The target is a dTTP/UTP pyrophosphatase from Sutterellaceae, or possibly one domain of it. The site is a mostly helical patch with loop residues alongside, mixing nonpolar side chains with small polar and charged ones. The binder is a helical miniprotein of 73 residues.

Target sequence: MTSRIYLASKSPRRREILAGLGYEICLLAPEASPASAPQTDEERRPGESARSYVLRTAREKALGAIRMIEEKKLEVLPVVSADTTVVFGETILRKPQSVEEELRFLELLSGKTHVVRTAVAVGTTEENLETVISESRVTFCTMTDSMMKLYAGTDEPYDKAGGYAVQGLAGAFITHIEGSYSGIVGLPVFETVELLSHFGRGLESLTAP

Starting binder sequence: MKPSEYAKQFTPEERRKMARRAHTMYFRMALREAARTDDPEEIERLFEKYLEKAEQAVRDKGMAYLLGEEDEQ

A model of the two together, with the target as the first chain:
């Protein structure tokens, strides 16, 4: 089938985006592989920018999946991987581990514009792997202490990079977006489908029942 | 029923979920009322009001486990 791909990501949001477009997502076995093991996702190299970090992470996830497919002689299909960072300056805001950390994120982002980068890698081999980066800017209103505390008490922040969901309650604090909405959610649709088209999985291959 | 006795009816995970649902409900109420005004001071008062209600609901139900805090005994 021309809609079949692998997704080298555990993100429910990325799976939902791809499935909603009509892709059949073939999951790789949940082994202790680099693609399924988050062992090095926090290891930014000395001198490595946040931009280079997210690109390298997306590439490494895809390469891990490609090696697994080759080693286990699985069906050859395009692999999609992605990685998202929420960045203010050079500070990467990961998933907050506590209310206190979430409040620190909200204090940092309040009244400011920050950057969300999502890198996507698509390929079937190491040699044909293609990458793209989607960069968006998100501006928060100035938040009061009560707004921050009430939001941090909800369940929305704790499984999201940056401690917020653009598509959720935090939309009430966002005054401006420049870039890709789907990229901010976790997978930039235009760029992902464009890369997939180079592997026979373009949008035209999906729009016929 | 005392708050600590009510809390014993639920697992710590269930209590945290209840506290989070209360905060979500009051956040939505704050947004609905705030939509009626452009006055920044009134908006602040609304969020203060609903934060207090969320925290009171947690205390009344013995659900002081919001975000890792221990239940009051």
């Amino acid at each position: 089938m021309t809609s079949r791909i692998y997704l080298a990501s555990k993100s429910p949001r990325r799976r939902e985006i791809l499935a909603g477009l009509g892709y059949e997502i073939c999951l790789l076995a949940p082994e202790a592989s680099p693609a399924s093991a988050p062992q090095t996702d926090e290891e930014r190299r000395p001198g490595e920018s946040a931009r280079s970090y997210v690109l390298r992470t997306a590439r490494e996830k895809a390469l891990g999946a490609i090696r697994m497919i080759e080693e286990k002689k699985l069906e050859v299909l395009p692999v999609v991987s992605a990685d998202t960072t929420v960045v203010f300056g050079e500070t990467i805001l990961r998933k907050p581990q506590s209310v206190e950390e979430e409040l620190r994120f909200l204090e940092l982002l309040s009244g400011k514009t920050h950057v969300v980068r999502t890198a996507v890698a698509v390929g079937t081999t190491e040699e044909n792997l293609e990458t793209v980066i989607s960069e968006s800017r998100v501006t928060f209103c100035t938040m009061t202490d009560s707004m921050m505390k009430l939001y941090a008490g909800t369940d929305e922040p704790y499984d999201k990079a940056g401690g917020y969901a653009v598509q959720g309650l935090a939309g009430a604090f966002i005054t401006h977006i420049e870039g890709s909405y789907s990229g901010i959610v976790g997978l930039p649709v235009f760029e992902t489908v464009e890369l997939l088209s180079h592997f026979g999985r373009g949008l035209e291959s999906l729009t016929a029942p | 029923m005392k708050p600590s006795e009510y809390a014993k009816q639920f697992t710590p995970e269930e209590r945290r979920k209840m506290a989070r649902r209360a905060h979500t409900m009051y956040f939505r109420m704050a947004l609905r009322e705030a939509a009626r005004t452009d006055d920044p001071e009134e908006i602040e008062r609304l969020f203060e009001k609903y934060l207090e209600k969320a925290e009171q609901a947690v205390r009344d139900k013995g659900m002081a486990y919001l975000l890792g805090e221990e239940d009051e005994q």

All structures and outcomes here come from computation, and none is an experimental measurement.

At the outset, the binder's second helix meets the target through Arg20, His23, Thr24, Phe27 and Leu31, and its third helix through Glu44, Phe47 and Leu51. Each step makes one or more substitutions in the parent, meaning the best design so far, and is judged against it.

Step 1 puts glutamate in place of Arg20, which rests against the target's Thr154, Asp155 and Tyr158. The variant is predicted to bind more tightly and becomes the parent. Glu20 keeps Thr154 and Asp155, gives up Tyr158, and brings its negative charge close to that of Asp155. Simple charge pairing would favor arginine, so the contacts do not explain the gain. One possibility is that glutamate suits the binder's own helix, which is rich in arginine and lysine just before this position.

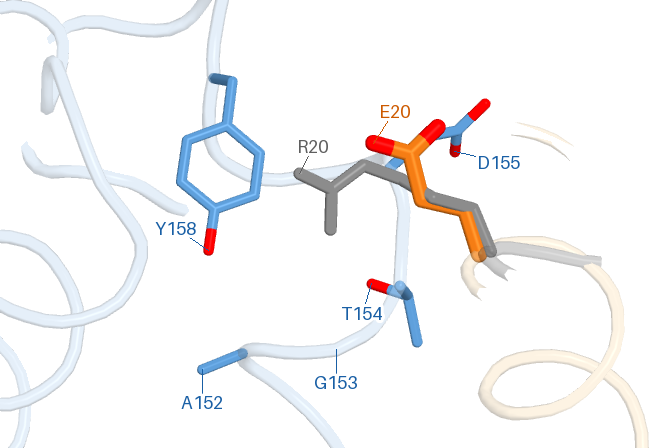
Glutamate in place of binder Arg20 near the target's Thr154, Asp155 and Tyr158, with the old side chain gray, the new one orange and target residues blue. Here and below, any dashes link polar atoms that lie close in one sampled model; the text follows the consensus of the predictions, so the two can differ.

Step 2 tries glycine in place of Phe27, whose ring lies against the target's Leu150, Tyr151 and Leu169. Predicted binding is much weaker, and no reliable bound arrangement emerges. Glycine has no side chain to cover this hydrophobic patch, and its flexibility tends to destabilize helices. Either could account for the loss.

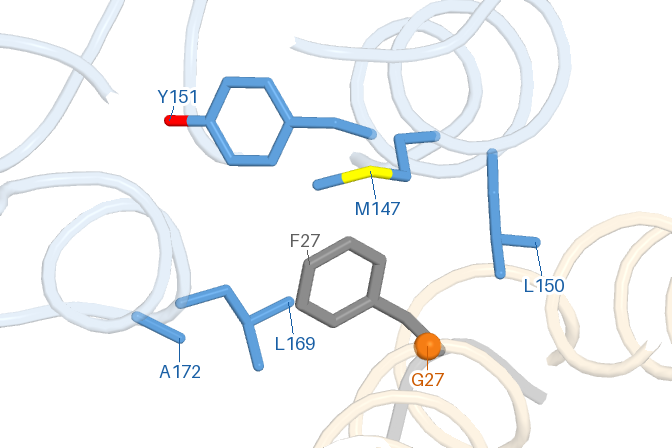
Glycine in place of binder Phe27, with the target's Leu150, Tyr151 and Leu169.

In step 3, isoleucine goes in place of Thr24, which in the current parent only grazes the target's Thr154, Asp155 and Leu169. This comes out far behind in the prediction, with the binder's placement left uncertain. Isoleucine branches like threonine but is larger and has no hydroxyl, so the position may be sensitive to size, polarity or both.

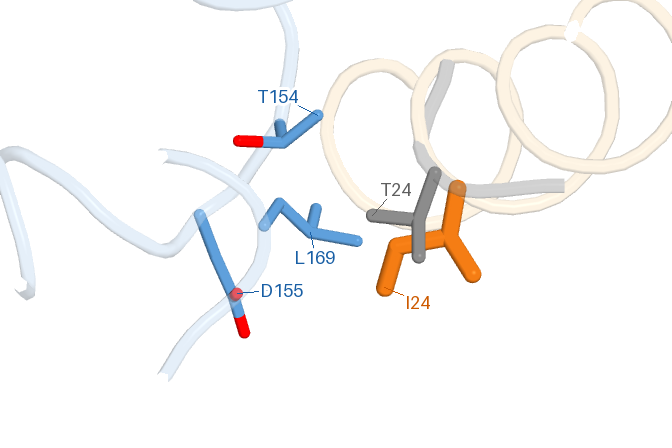
Isoleucine in place of binder Thr24, overlaid on the parent's pose beside the target's Thr154, Asp155 and Leu169.

Step 4 combines glycine in place of Thr24 with arginine in place of Tyr26. The threonine makes the light contacts just described, and the tyrosine brushes the target's Leu150. Together the substitutions are predicted to diminish binding sharply, and the model cannot settle on a complex. The glycine might loosen the helix, or the arginine might sit poorly beside a leucine, but their effects cannot be separated.

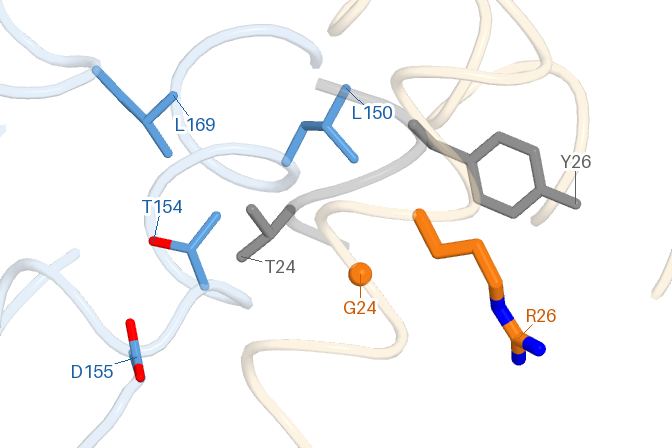
Glycine in place of binder Thr24 and arginine in place of Tyr26, overlaid on the parent's pose near the target's Leu150, Thr154, Asp155 and Leu169.

Step 5 places asparagine at the same Thr24, beside the target's Thr154, Asp155 and Leu169. The design is predicted to bind far more weakly. Asn24 does settle against Thr154, but the binder's His23 loses its own contact with that residue. Since both a polar and a nonpolar replacement fare badly, polarity alone is unlikely to be the requirement. Threonine's compact shape may be what lets its neighbors seat properly.

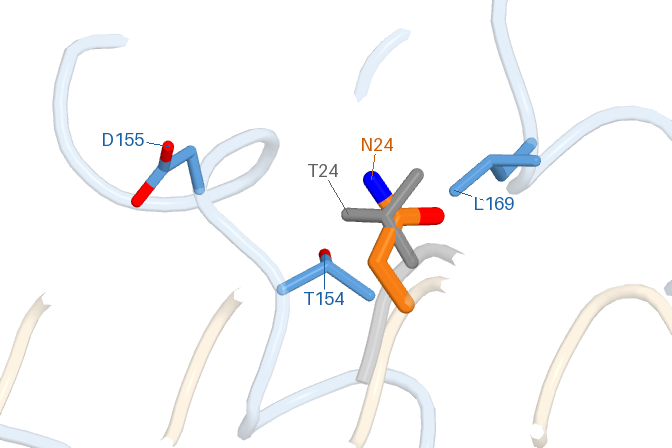
Asparagine in place of binder Thr24, with the target's Thr154, Asp155 and Leu169.

Step 6 brings proline in place of Phe27 and lysine in place of Phe47. The first ring touches the target's Leu150, Tyr151 and Leu169, and the second its Ser146, Met147 and Leu150. The pair falls far behind in the prediction and yields no dependable docking. Proline interrupts a helix's backbone hydrogen bonds, while lysine brings charge to a largely nonpolar surface. Both are plausible causes, and this step does not distinguish them.

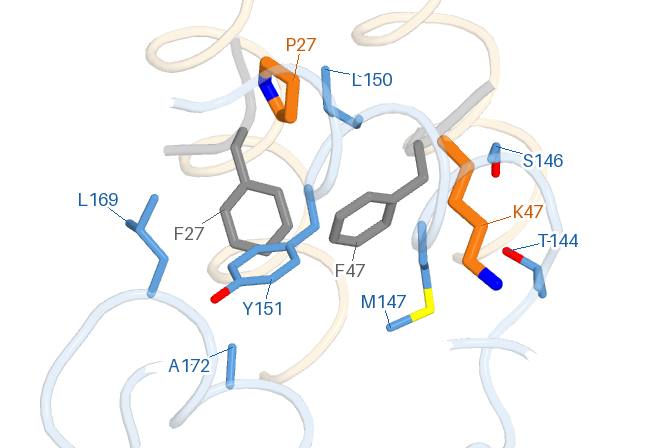
Proline in place of binder Phe27 and lysine in place of Phe47, overlaid on the parent's pose near the target's Met147, Leu150, Tyr151 and Leu169.

Step 7 has leucine in place of Tyr26, at the fringe of the target's Leu150. Binding is predicted to be weaker. Leu26 makes the same glancing contact, so the interface offers no clear explanation. The aromatic ring may help support the binder's own structure.

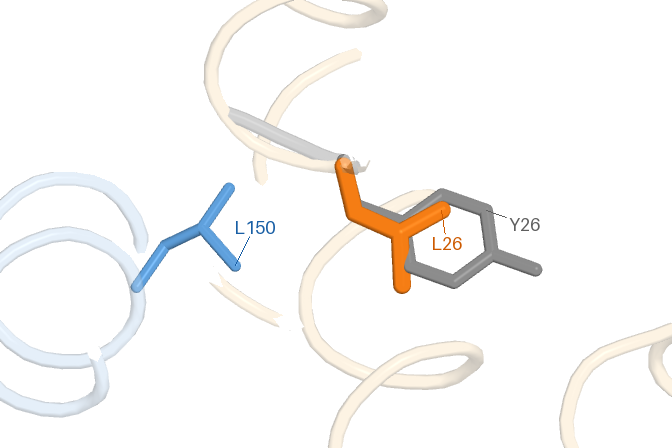
Leucine in place of binder Tyr26, next to the target's Leu150.

For step 8, tryptophan stands in place of Arg28, which in this parent leans on the target's Leu169. The variant comes out behind in the prediction. Trp28 also lies against Leu169 and finds no new partner. Its bulk apparently buys nothing here, and a flexible, charged side chain may be more comfortable at the edge of the site.

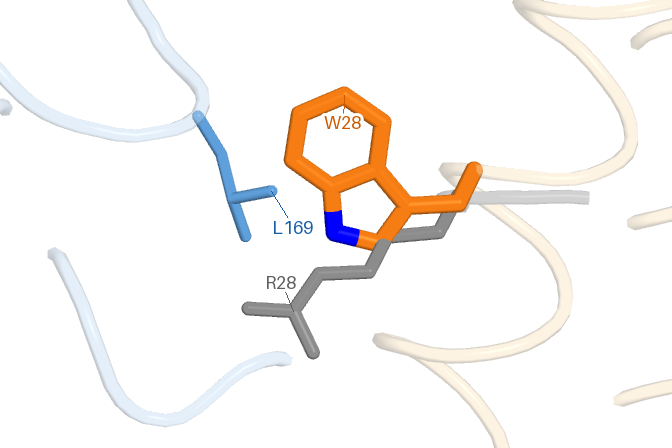
Tryptophan in place of binder Arg28, next to the target's Leu169.

Step 9 tests glutamine in place of Tyr26, again the residue that skims the target's Leu150. The substitution is predicted to diminish binding greatly, and no convincing complex forms. Leucine costs less than glutamine here, which suggests that nonpolar bulk helps and that tyrosine's ring supplies it best of those tried.

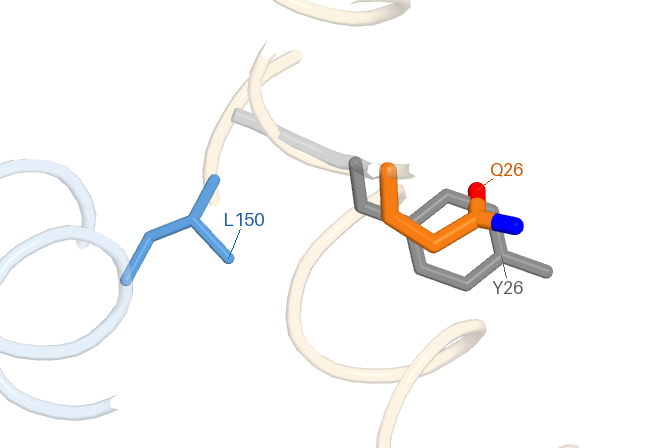
Glutamine in place of binder Tyr26, overlaid on the parent's pose by the target's Leu150.

Step 10 sets leucine in place of Glu48, which contacts the target's Ser146 in the parent. The prediction puts it far behind, without a trustworthy binding position. Serine offers little hydrophobic surface for a leucine to cover, so a polar neighbor probably suits it better. The lost charge could also matter within the binder.

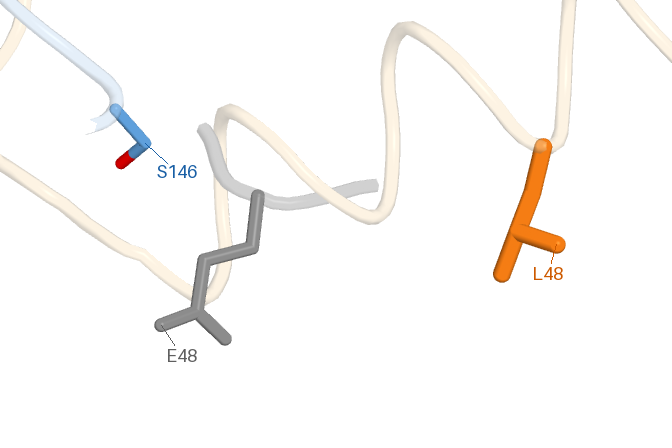
Leucine in place of binder Glu48, overlaid on the parent's pose by the target's Ser146.

Step 11 introduces tyrosine in place of His23, which sits against the target's Leu150, Gly153 and Thr154. This is predicted to boost binding, and Tyr23 is carried forward along with Glu20. The tyrosine touches the same target residues. Glycine's lack of a side chain leaves backbone accessible, and a larger flat ring may cover that surface and the adjacent leucine more fully.

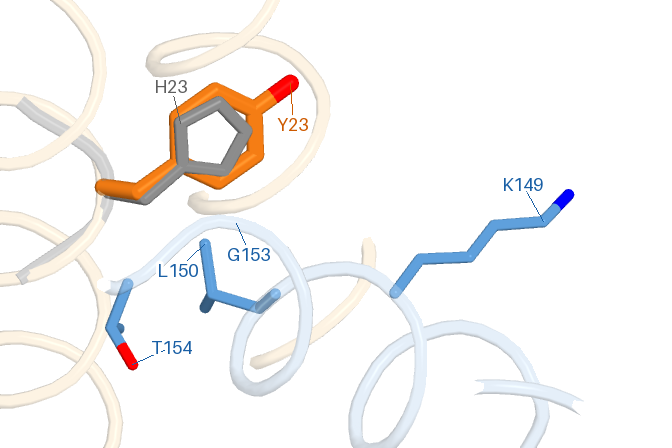
Tyrosine in place of binder His23, with the target's Leu150, Gly153 and Thr154.

Step 12 pairs phenylalanine in place of Tyr6, in the first helix, with phenylalanine in place of Met63, in the fourth. Neither original residue has a persistent contact with the target. The double variant comes out ahead in the prediction and takes over as parent. The new rings make no lasting target contact either, so the interface does not explain the gain. Better packing within the binder is a possibility, though neither substitution can be credited alone.

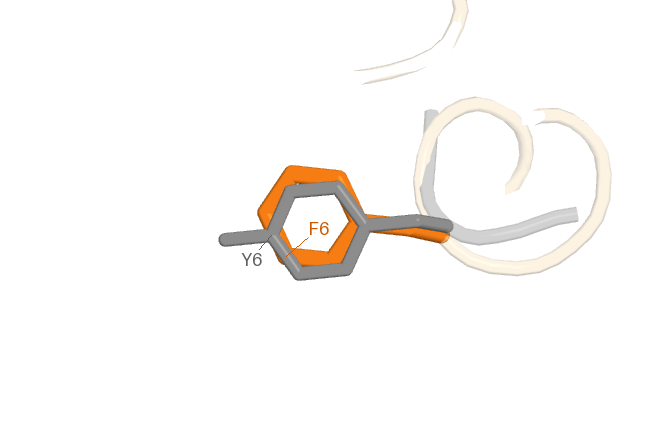
Phenylalanine in place of binder Tyr6, with no target residue near enough to be drawn.

In step 13, methionine goes in place of Glu44, which rests on Thr144 in a target loop. The result is predicted to bind much more weakly, and its position on the target is unresolved. Methionine has a similar reach but no carboxylate, hinting that the acidic group matters more than length.

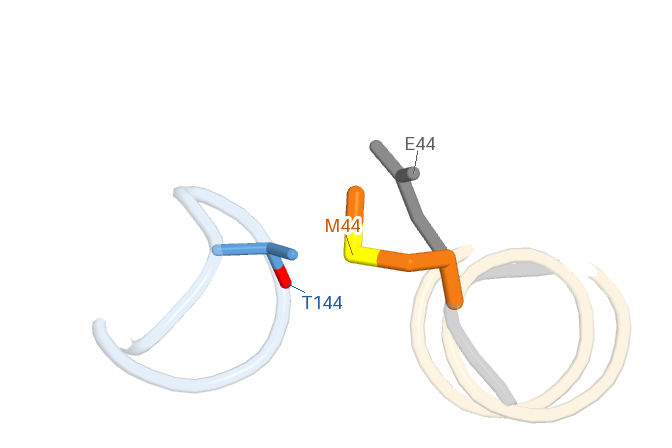
Methionine in place of binder Glu44, overlaid on the parent's pose by the target's Thr144.

Step 14 uses arginine in place of that same Glu44, the partner of the target's Thr144. It too lands far behind in the prediction, with no well-defined complex. Neither a neutral nor a positive side chain stands in for glutamate. Its carboxylate might accept a hydrogen bond from the loop or stabilize the binder's helix, but only a packing contact is evident.

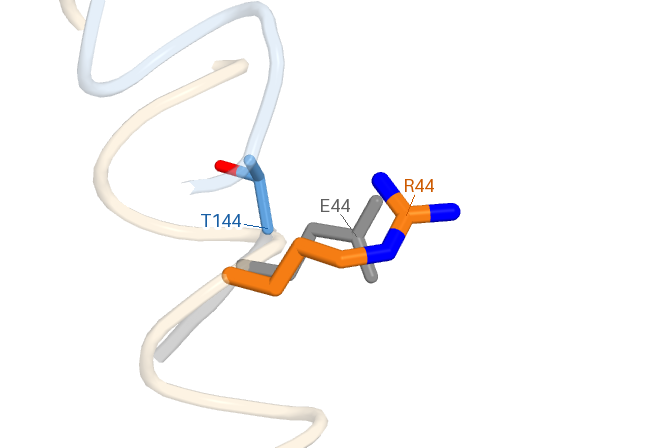
Arginine in place of binder Glu44, overlaid on the parent's pose by the target's Thr144.

Step 15 joins leucine in place of Tyr23 with isoleucine in place of Val58. The tyrosine covers the target's Leu150, Gly153 and Thr154, whereas the valine has no regular target contact. Predicted binding drops steeply, and the binder finds no secure placement. Losing the flat ring would fit the picture from step 11, but the extra bulk at position 58 could also disturb the fold.

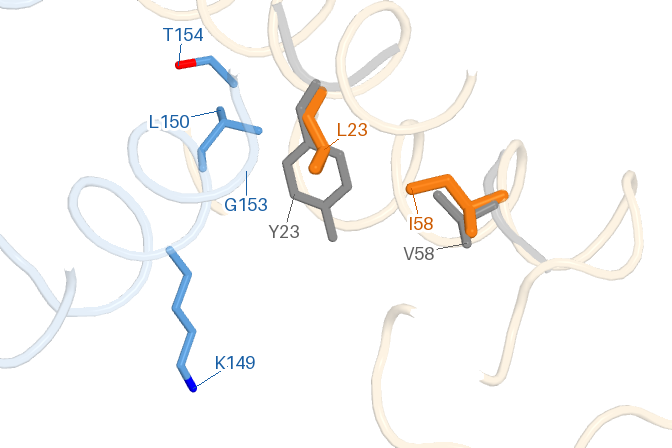
Leucine in place of binder Tyr23 and isoleucine in place of Val58, overlaid on the parent's pose with the target's Leu150, Gly153 and Thr154.

Step 16 puts lysine in place of Glu20, which touches the target's Thr154 and the like-charged Asp155. The variant is predicted to bind far more weakly. Lys20 keeps both contacts, and the binder's Arg28 regains a contact with Leu169 that this parent lacks, so the contacts do not account for the drop. Glutamate has now come out ahead of both arginine and lysine, perhaps because of the charge balance within the binder.

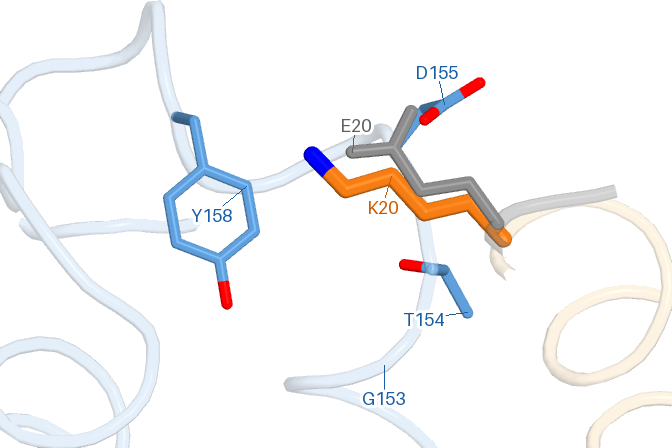
Lysine in place of binder Glu20, near the target's Thr154, Asp155 and Tyr158.

Step 17 makes lysine in place of Ile43 and isoleucine in place of Phe47. Ile43 does not consistently touch the target, while Phe47 lies on its Ser146, Met147 and Leu150. The combination is predicted to diminish binding severely, leaving no credible bound arrangement. Isoleucine may cover less of the patch than the ring does, or lysine may upset the binder's packing. Phe47 is never replaced alone, so its share of the loss is uncertain.

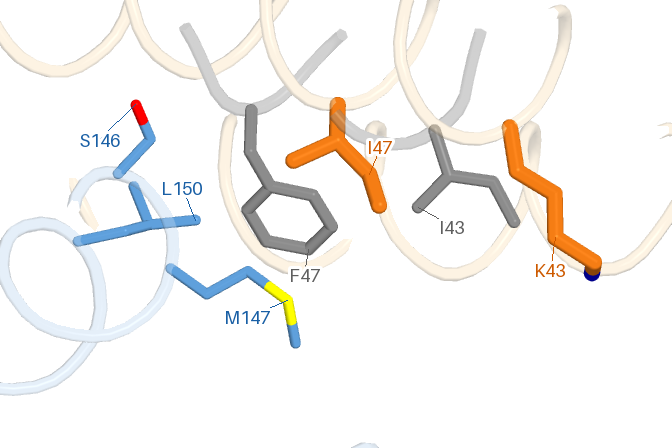
Lysine in place of binder Ile43 and isoleucine in place of Phe47, overlaid on the parent's pose near the target's Ser146, Met147 and Leu150.

The best design overall is the one from step 12, carrying Phe6, Glu20, Tyr23 and Phe63. It is predicted to bind much more tightly than the starting design, and its interface is modelled with confidence.

Final binder sequence: MKPSEFAKQFTPEERRKMAERAYTMYFRMALREAARTDDPEEIERLFEKYLEKAEQAVRDKGFAYLLGEEDEQ

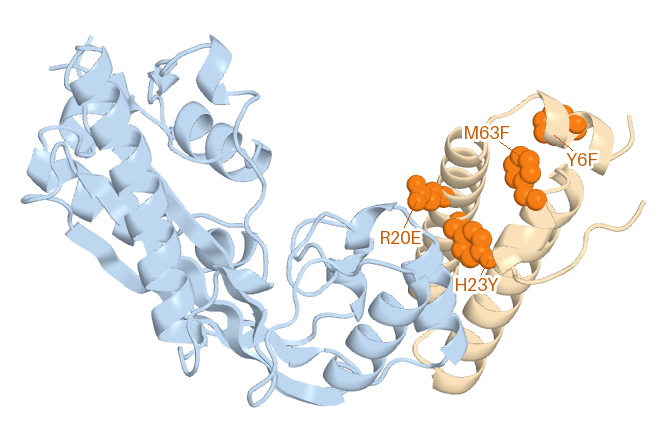
The whole final complex, with the target pale blue, the binder pale orange and the side chains that differ from the start shown as orange spheres.

For this target, the predictions favor aromatic and aliphatic side chains gathered around its Leu150. From the binder's second helix, Tyr23 covers Leu150, Gly153 and Thr154, while Phe27 spans Leu150, Tyr151, Leu169 and Phe173. From the third, Phe47 meets Ser146, Met147 and Leu150. Binder Leu51 adds contact with Ser146, Lys149 and Leu150, and Leu31 with Ala172, although neither leucine is varied.

Around that center, the predictions favor glutamate at binder positions 20, 44 and 48, threonine at 24, tyrosine at 26 and arginine over tryptophan at 28. Away from the interface, they favor phenylalanines at 6 and 63 as a pair. They argue against stripping the central rings, putting glycine or proline in the contact helix, trading the edge glutamates for nonpolar or positive residues, and choosing a positive residue at 20 merely because the target's Asp155 is nearby.